The target is a site-specific integrase from unclassified Endozoicomonas.

Target sequence: MPSPFMTEVRNTLRVRRYSYKTEQSYCYWIKYFIRYQNMKHPKNLGPDHVRQFLTYLAVQRRVATSTQNQALNALNFLYKQVLGRTLGDVSNLVRAKKPTRIPVVFERHEINAIFTVISRY

Starting antibody Fv, with VH and VL each numbered sequentially: VH: QVQLVESGGGVVQPGRSLRLSCAASGFTISKATMHWIRQSPGKGLEWVAIIYSDMDVRYYADSVKGRFTISRDNSKNTLYLQMNSLRAEDTAVYYCAKDLDGDAVFIDGMDVWGQGTTVTVSS VL: DIQMTQSPSTLSTSVGDRVTITCRASQSIDSYLAWYQQKPGKAPKLLIYKASTLQSGVPSRFSGSGSGTEFTLTISSLQPDDFATYYCQQSYNGLTFGQGTKLEIK

Backbone model:
Amino acid sequence: MPSPFMTEVRNTLRVRRYSYKTEQSYCYWIKYFIRYQNMKHPKNLGPDHVRQFLTYLAVQRRVATSTQNQALNALNFLYKQVLGRTLGDVSNLVRAKKPTRIPVVFERHEINAIFTVISRY
Amino acid sequence: QVQLVESGGGVVQPGRSLRLSCAASGFTISKATMHWIRQSPGKGLEWVAIIYSDMDVRYYADSVKGRFTISRDNSKNTLYLQMNSLRAEDTAVYYCAKDLDGDAVFIDGMDVWGQGTTVTVSS
Amino acid sequence: DIQMTQSPSTLSTSVGDRVTITCRASQSIDSYLAWYQQKPGKAPKLLIYKASTLQSGVPSRFSGSGSGTEFTLTISSLQPDDFATYYCQQSYNGLTFGQGTKLEIK
Repeated sequence: MPSPFMTEVRNTLRVRRYSYKTEQSYCYWIKYFIRYQNMKHPKNLGPDHVRQFLTYLAVQRRVATSTQNQALNALNFLYKQVLGRTLGDVSNLVRAKKPTRIPVVFERHEINAIFTVISRY
Repeated sequence: QVQLVESGGGVVQPGRSLRLSCAASGFTISKATMHWIRQSPGKGLEWVAIIYSDMDVRYYADSVKGRFTISRDNSKNTLYLQMNSLRAEDTAVYYCAKDLDGDAVFIDGMDVWGQGTTVTVSS
Repeated sequence: DIQMTQSPSTLSTSVGDRVTITCRASQSIDSYLAWYQQKPGKAPKLLIYKASTLQSGVPSRFSGSGSGTEFTLTISSLQPDDFATYYCQQSYNGLTFGQGTKLEIK
């Protein structure tokens, strides 16, 4: 049975005429964020939790800056358009560093999210 | 038709390790959110660990964090629980269970359970 | 952590009786509550999820109600197969089970 919350997210994206590729990318990051917060509903979370998650992506998962920005964009959408409130100040987040010369081998789900955003442009 | 079968339980001394297995049939384990739950007379039903269907996201109860590792082998359609540094309070029947919704963001309930495998940690 | 308290701990009752089991959460869990039935030597069996949605294959004499902090499992007319232990479980923040309610023949 599909998640009622994720159905609301998808319907909001579709009503606002987001592309299917953006829909896939945003749903991926929103699920990842909620799962990272140990099953807590995002209505009870705020900028500190978003900063924590984005820092985790940069430091632990070592994602590229563009990938971290995709996650931030998805979470800004979640709070503003689905939850009806602005996310607030996340300006002090730890930014992902650009890979200098060692290829980053992304996990399958990270590759899919990156590919989806790249294909959009 | 959908079935989970646990194995690997036994009697071990404190400080030792065990690896539990959970063989799945009738569904693809990589497309399901999976749990380990344990049951003991003293503590009743206690959630132990979760691994999500489409992500490398795992969570553990505080009582087992750092000692237990949940994993899966998609080629064998099998879930695992590696249990290190076992303590007497880890004595329980261990169940693997499937979350009702494979695309779970929030957990609704566990609709398929194995029959359990018993772990006894005793000196 | 969210604590789940069931009452009563044990209930003696007869076939045909209407049975009510209560589960209380230490804080609001909206409707993120499941009910399980367990018989000796068996794994728990899911009865109800999202507080009131009956799992496929569960007899219609089982029903669930409540939201927030107070939840009820009702068996409208008890059958011999219903003597078991019943557990509630919240999934709003982590996963926590109640201590169980044992339903015994009178």

Every structure and binding effect here is computed rather than measured.

## Trial 1: VH D54G

Does VH D54G leave binding unchanged? No, predicted binding goes down. In the starting design, this CDR-H2 aspartate forms salt bridges with target K31 and R35, two basic residues one helical turn apart. Glycine removes the charge and makes the loop more flexible, either of which could explain the loss. The variant cannot be placed reliably on the target, so its contacts are unknown. The starting design stays.

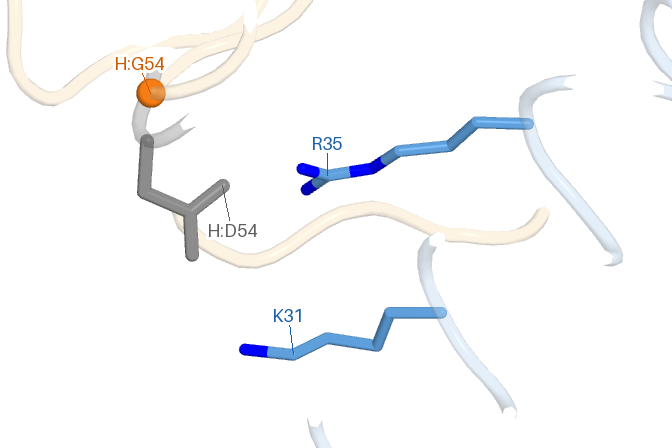
VH D54G near target K31 and R35, with old side chains gray, new ones orange and target residues blue in the close-ups. In every panel, a dashed line is a polar contact in that particular model; the text counts only contacts that most of the models share.

## Trial 2: VH V57F

Is VH V57F a good idea or a bad idea for binding? A good idea: predicted affinity rises sharply. Valine at this CDR-H2 position rests against target R35 alone, whereas phenylalanine also reaches Y32 and Y36. The larger ring plausibly covers more of this aromatic helix face. Elsewhere, VH I50 gains contact with target M39, and VL Y92 gains packing and a backbone hydrogen bond with target H41. This becomes the best design so far.

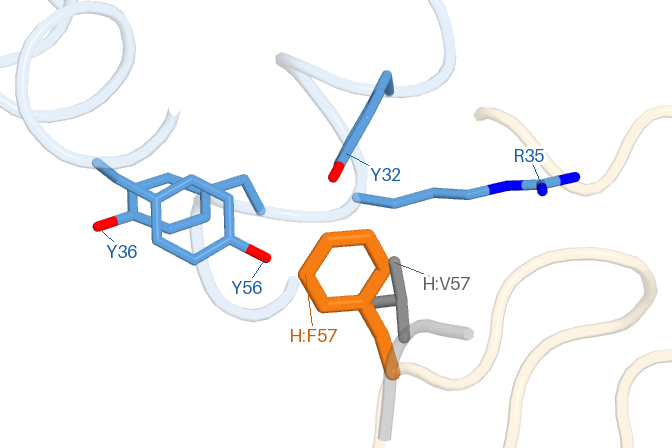
VH V57F with target Y32, R35, Y36 and Y56.

## Trial 3: VH D54Y + VH F106H + VL D30S

Is VH D54Y + VH F106H + VL D30S bad news for binding? Yes, predicted binding suffers badly. Beforehand, VH D54 pairs with target R35, VL D30 in CDR-L1 pairs with target K43, and VH F106 in CDR-H3 nestles among target F5, I34, H41 and P42. The variant has no trustworthy modelled placement. Removing the acids and putting a more polar ring in a largely nonpolar site could each hurt, but their effects cannot be separated. None is kept.

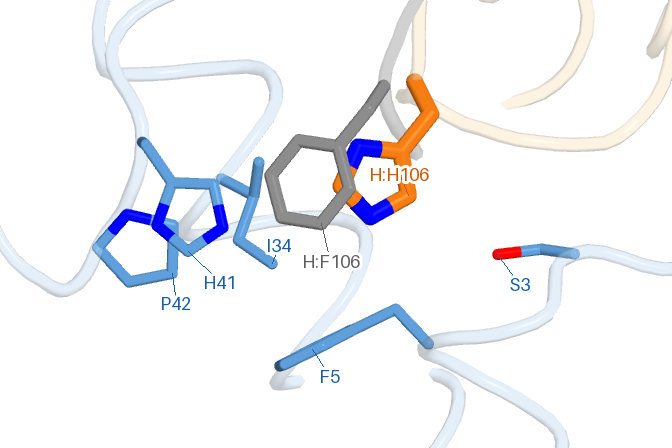
VH F106H, overlaid on the earlier design's pose, with target S3, F5, I34, H41 and P42.

## Trial 4: VH D101Q + VH D108Y + VL Y92A

How is binding affected by VH D101Q + VH D108Y + VL Y92A? Positively, the prediction says. In CDR-H3, VH D101 lies against target S3; glutamine keeps that contact, adds a hydrogen bond to it and reaches P4. VH D108 only grazes target P4, while tyrosine packs against it, as aromatic rings often do with proline. In CDR-L3, alanine gives up the hydrogen bonds of VL Y92 to target H41 and N44.

VH L100 also gains a backbone hydrogen bond with target M1. A closer fit to the target's N-terminus may outweigh the VL losses, though no single change can take the credit. All three are carried forward.

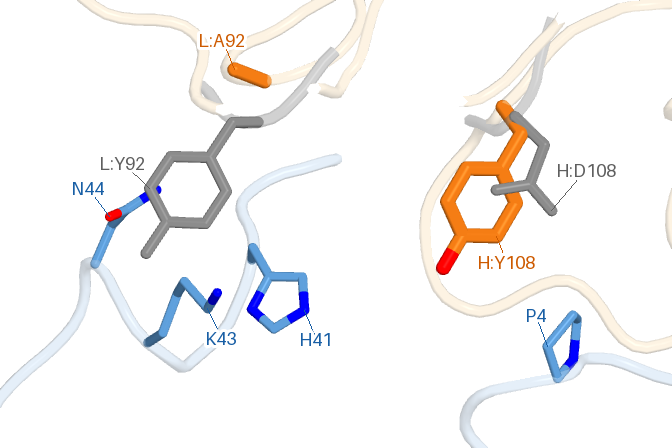
VL Y92A and VH D108Y with target P4, H41, K43 and N44.

## Trial 5: VH Y59N + VH D103S + VL S91I

Would the VH Y59N + VH D103S + VL S91I variant lose grip on the target? Yes, its modelled grip loosens greatly. VH Y59 in CDR-H2 hydrogen-bonds to the backbone of target R35 and Y36 and lies against N38, while asparagine hardly reaches the target. In CDR-H3, VH D103 trades a salt bridge to target R10 and a hydrogen bond to the S3 backbone for a backbone hydrogen bond to R35. VL position 91 only brushes target M39 either way. This trial alone cannot apportion the blame, and the changes are dropped.

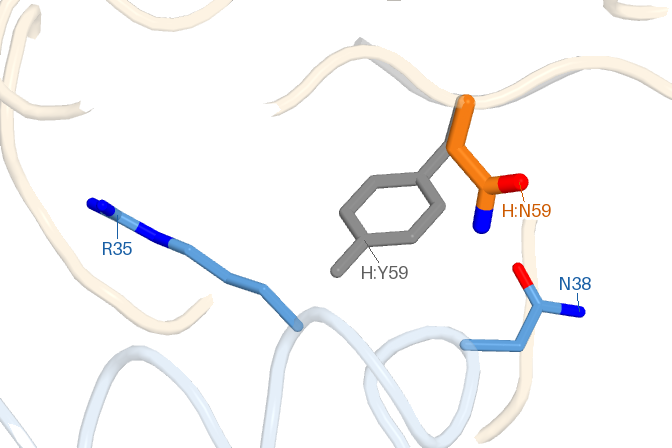
VH Y59N near target R35 and N38, with the old binder overlaid on the new pose.

## Trial 6: VH R58S

Does VH R58S leave binding unchanged? No, computed binding goes down. Neither arginine nor serine at this CDR-H2 position makes lasting contact with the target. Nearby, VH D54 loses a backbone hydrogen bond to target R35 while VH M55 gains packing there. These shifts do not clearly explain the result. Arginine stays.

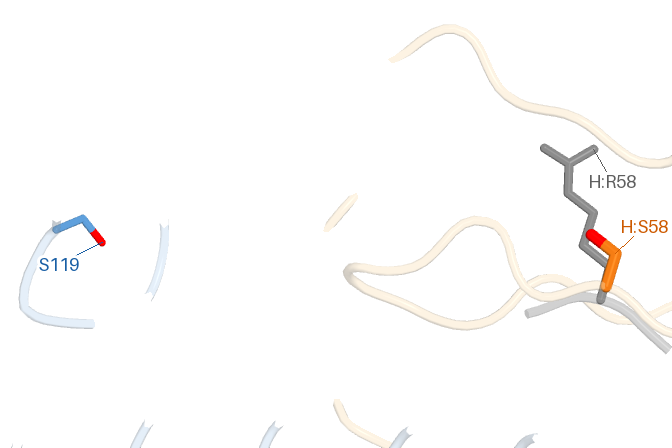
VH R58S with target S119.

## Trial 7: VL N93D

Is VL N93D a good idea or a bad one? Neither, really: predicted binding holds about steady. Asparagine in this CDR-L3 position sits against target K40, and aspartate keeps that contact while adding a salt bridge. The attraction may do little more than repay the cost of drawing both charges away from water. The change is not adopted.

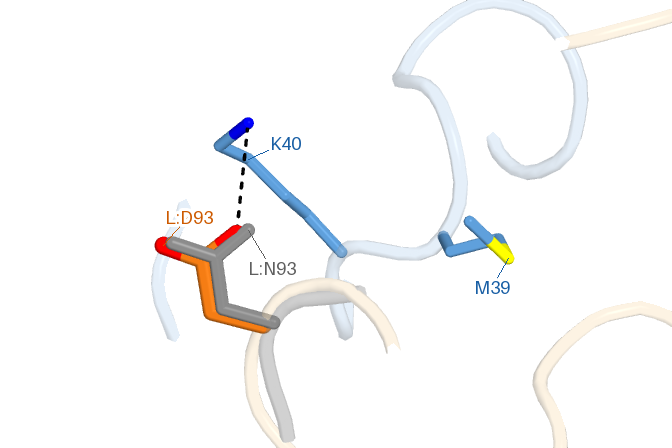
VL N93D beside target M39 and K40.

## Trial 8: VH D103S

Is VH D103S on its own bad news for binding? Yes, predicted binding suffers heavily. The salt bridge to target R10 and the hydrogen bond to the S3 backbone disappear, and serine merely skims target K31 and R35. VH W47 and I50 also lose contact with target M39. The aspartate appears to anchor CDR-H3 in a way a short, neutral side chain cannot, and its loss could be enough to explain trial 5. It is retained.

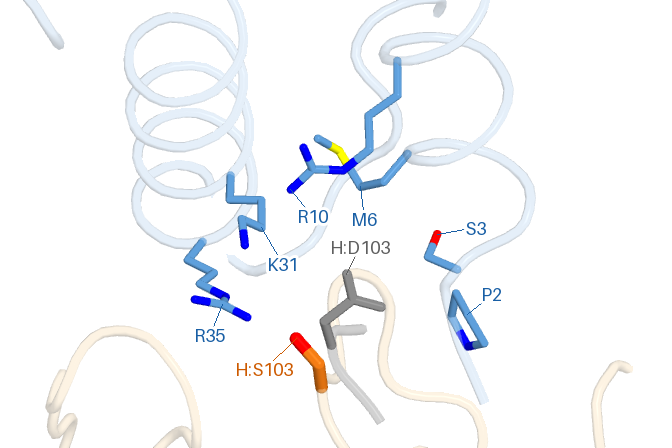
VH D103S among target P2, S3, M6, R10, K31 and R35.

## Trial 9: VH Y108L

How is binding affected by VH Y108L? It isn't, really, according to the prediction. Leucine lies against target P4 as tyrosine does. This suggests that the proline contact calls for nonpolar surface, with no special need for a ring or hydroxyl. The best design so far keeps tyrosine.

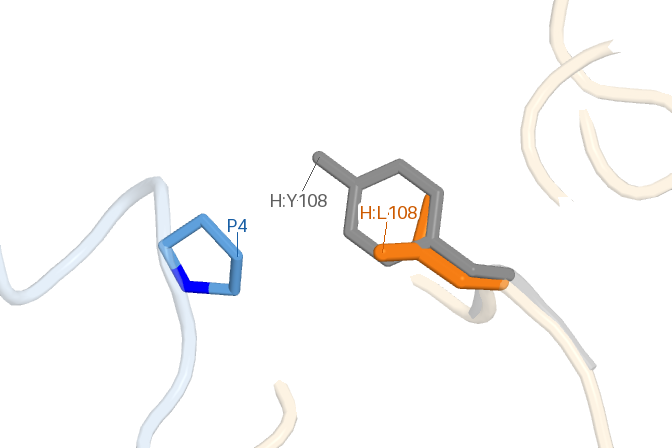
VH Y108L beside target P4.

## Trial 10: VH F57V + VH R58N + VL Y49E

Would VH F57V + VH R58N + VL Y49E loosen the binder's grip? No, its predicted grip stays about the same. Valine keeps contact with target Y32 but loses R35 and Y36. VH position 58 still has no lasting contact, and glutamate forfeits the packing of framework residue VL Y49 against target M1.

Given trial 2, a loss would seem likely. New contacts may compensate: VH D103 with target R35, VH F106 with target M39 and VL N93 with target N38. The value of phenylalanine may therefore depend on its surroundings. The changes are set aside.

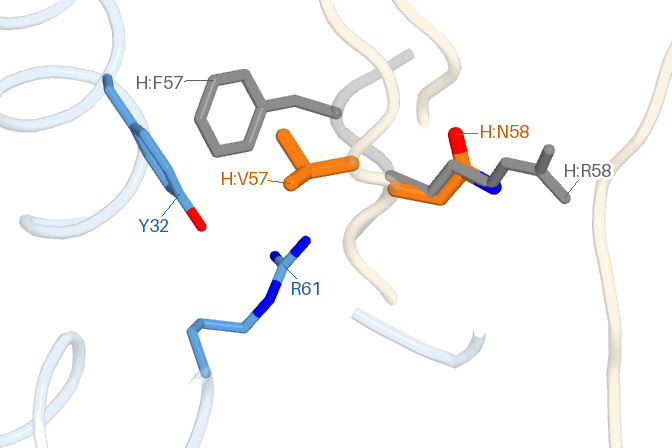
VH F57V and VH R58N near target Y32 and R61, with the old binder overlaid on the new pose.

## Trial 11: VH L100S + VH V105A + VL Y49D

Does VH L100S + VH V105A + VL Y49D leave binding unchanged? No, predicted binding falls steeply. VH L100 and VL Y49 both press against target M1, and neither polar replacement holds on to it. VH V105 in CDR-H3 fits among target F5, M6, K31 and I34; alanine keeps only M6, adding a backbone hydrogen bond to R35. VH Q101 also lets go of target S3. Lost nonpolar packing is a likely cause, though no change is isolated. All are discarded.

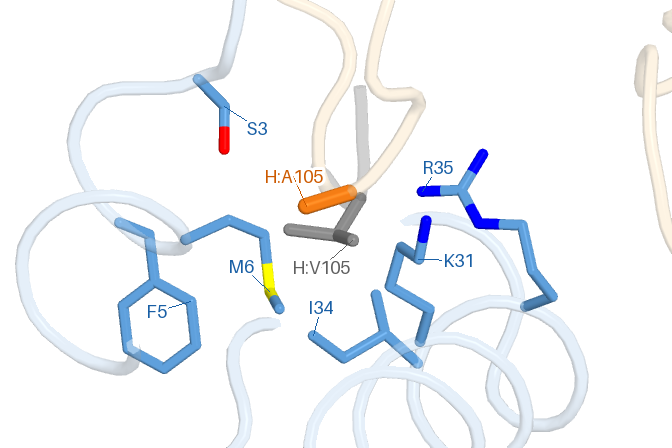
VH V105A with target S3, F5, M6, K31, I34 and R35.

## Trial 12: VL S91R

Is VL S91R a good or a bad idea for binding? A bad idea: computed binding drops a long way. Serine and arginine alike scarcely meet target M39 from this CDR-L3 position. Elsewhere, hydrogen bonds vanish between VH L100 and target M1, VH Q101 and target S3, and VH D54 and target R35, although some new contacts form. The long, charged side chain may act indirectly by disturbing CDR-H3. Serine stays.

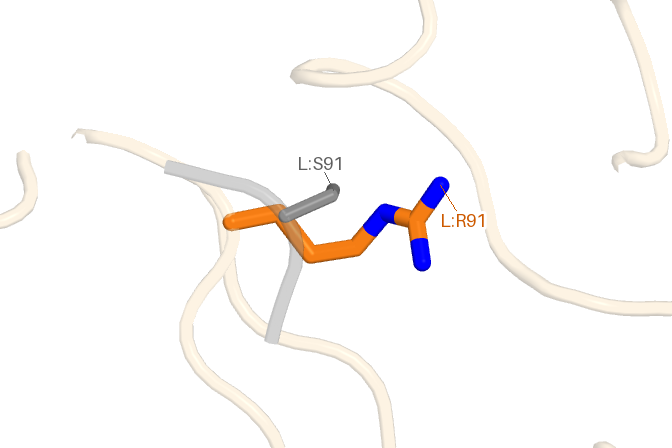
VL S91R, with no target residue near enough to draw.

## Trial 13: VH Y108I

Is VH Y108I bad news for binding? No, the predicted effect is roughly neutral. Isoleucine preserves the packing against target P4, supporting the idea that several sizeable nonpolar side chains serve here. VH D54 loses its salt bridge and backbone hydrogen bond to target R35, perhaps offset by a new bond to that arginine from the VH S53 backbone. Tyrosine remains.

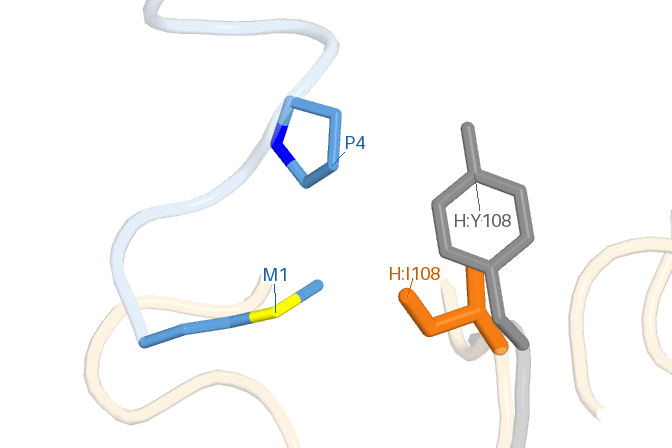
VH Y108I with target M1 and P4.

## Trial 14: VH L100V

How is binding affected by VH L100V? Negatively, in the prediction. This CDR-H3 leucine both packs against target M1 and shares a backbone hydrogen bond with it, while valine makes only glancing contact. VH G102 also loses its backbone bond to target M1, and VH Q101 its hydrogen bond to target S3 and packing with P4. Being shorter and branched nearer the backbone, valine probably unsettles this whole stretch. Leucine is kept.

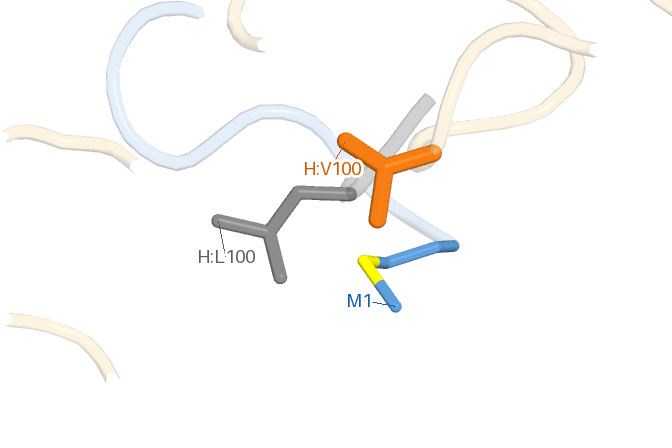
VH L100V beside target M1.

## Trial 15: VH F106W

If the VH F106W variant were made, would it lose grip? Yes, its grip is expected to loosen greatly. Phenylalanine contacts target F5 and H41, whereas tryptophan contacts K40 and H41 and leaves F5. VH L100 also loses its hold on target M1. The site seems to fit a phenyl ring closely, so the bulkier indole may displace the loop. Phenylalanine stays.

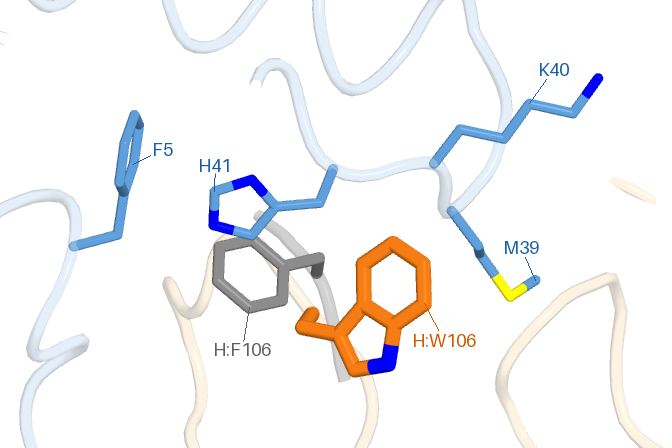
VH F106W with target F5, M39, K40 and H41.

## Trial 16: VH Y59P

Does VH Y59P leave binding unchanged? No, predicted binding goes up. Tyrosine's hydrogen bonds to the backbone of target R35 and Y36 go, as does its packing against N38, and proline makes no stable contact itself. However, VH M55 gains packing with target R35, VH F106 with target M39, and VL G94 forms a backbone hydrogen bond with target N38. Against that, VH W47 and I50 leave target M39, and VH D54 loses its backbone bond to target R35. The compact, rigid proline may let the binder settle more favorably. The change is kept.

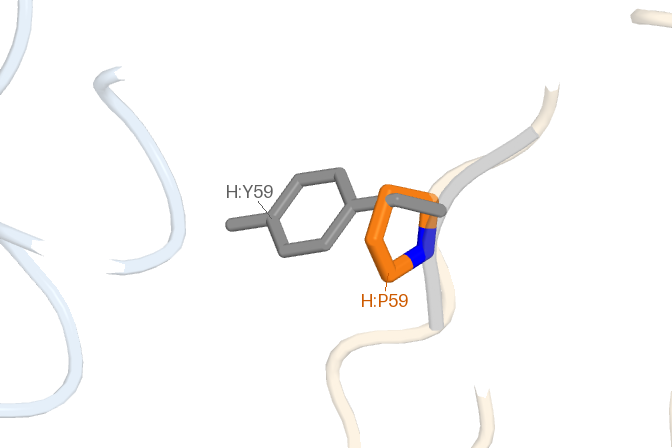
VH Y59P, with the old binder overlaid on the new pose and no target residue near enough to draw.

## What the predictions favor

The overall best design carries VH V57F + VH Y59P + VH D101Q + VH D108Y + VL Y92A. It is predicted to bind far better than the start, with a confidently modelled interface.

Final sequence: VH: QVQLVESGGGVVQPGRSLRLSCAASGFTISKATMHWIRQSPGKGLEWVAIIYSDMDFRPYADSVKGRFTISRDNSKNTLYLQMNSLRAEDTAVYYCAKDLQGDAVFIYGMDVWGQGTTVTVSS VL: DIQMTQSPSTLSTSVGDRVTITCRASQSIDSYLAWYQQKPGKAPKLLIYKASTLQSGVPSRFSGSGSGTEFTLTISSLQPDDFATYYCQQSANGLTFGQGTKLEIK

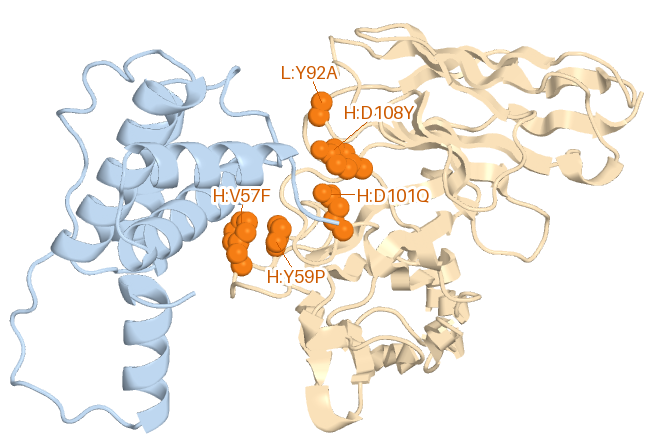
The whole final complex, with the target pale blue, the binder pale orange and side chains that differ from the start as orange spheres.

Along the target helix from Y28 to Y36, the predictions favor an acid at VH 54 facing target K31 and R35, with broad packing from VH Y52, M55 and F57. Phenylalanine helps greatly as a single change, although one combination does without it. Proline suits VH 59, apparently indirectly.

In CDR-H3, they favor leucine at VH 100 against target M1, phenylalanine at VH 106 against target F5 and H41, and probably valine at VH 105 against target M6 and I34. Aspartate is strongly preferred to serine at VH 103, even though its salt bridge is not among the final modelled contacts. VH 108 accepts tyrosine, leucine or isoleucine, while VH Q101 and VL A92 have support only as part of a group. VL D30 supplies an acid opposite target K43, but another opposite target K40 brings no clear gain.

The predictions argue against removing the acids at VH 54 and 103, shortening VH L100, enlarging VH F106, or placing serine at VH 58 or arginine at VL 91, two positions that matter despite hardly meeting the target.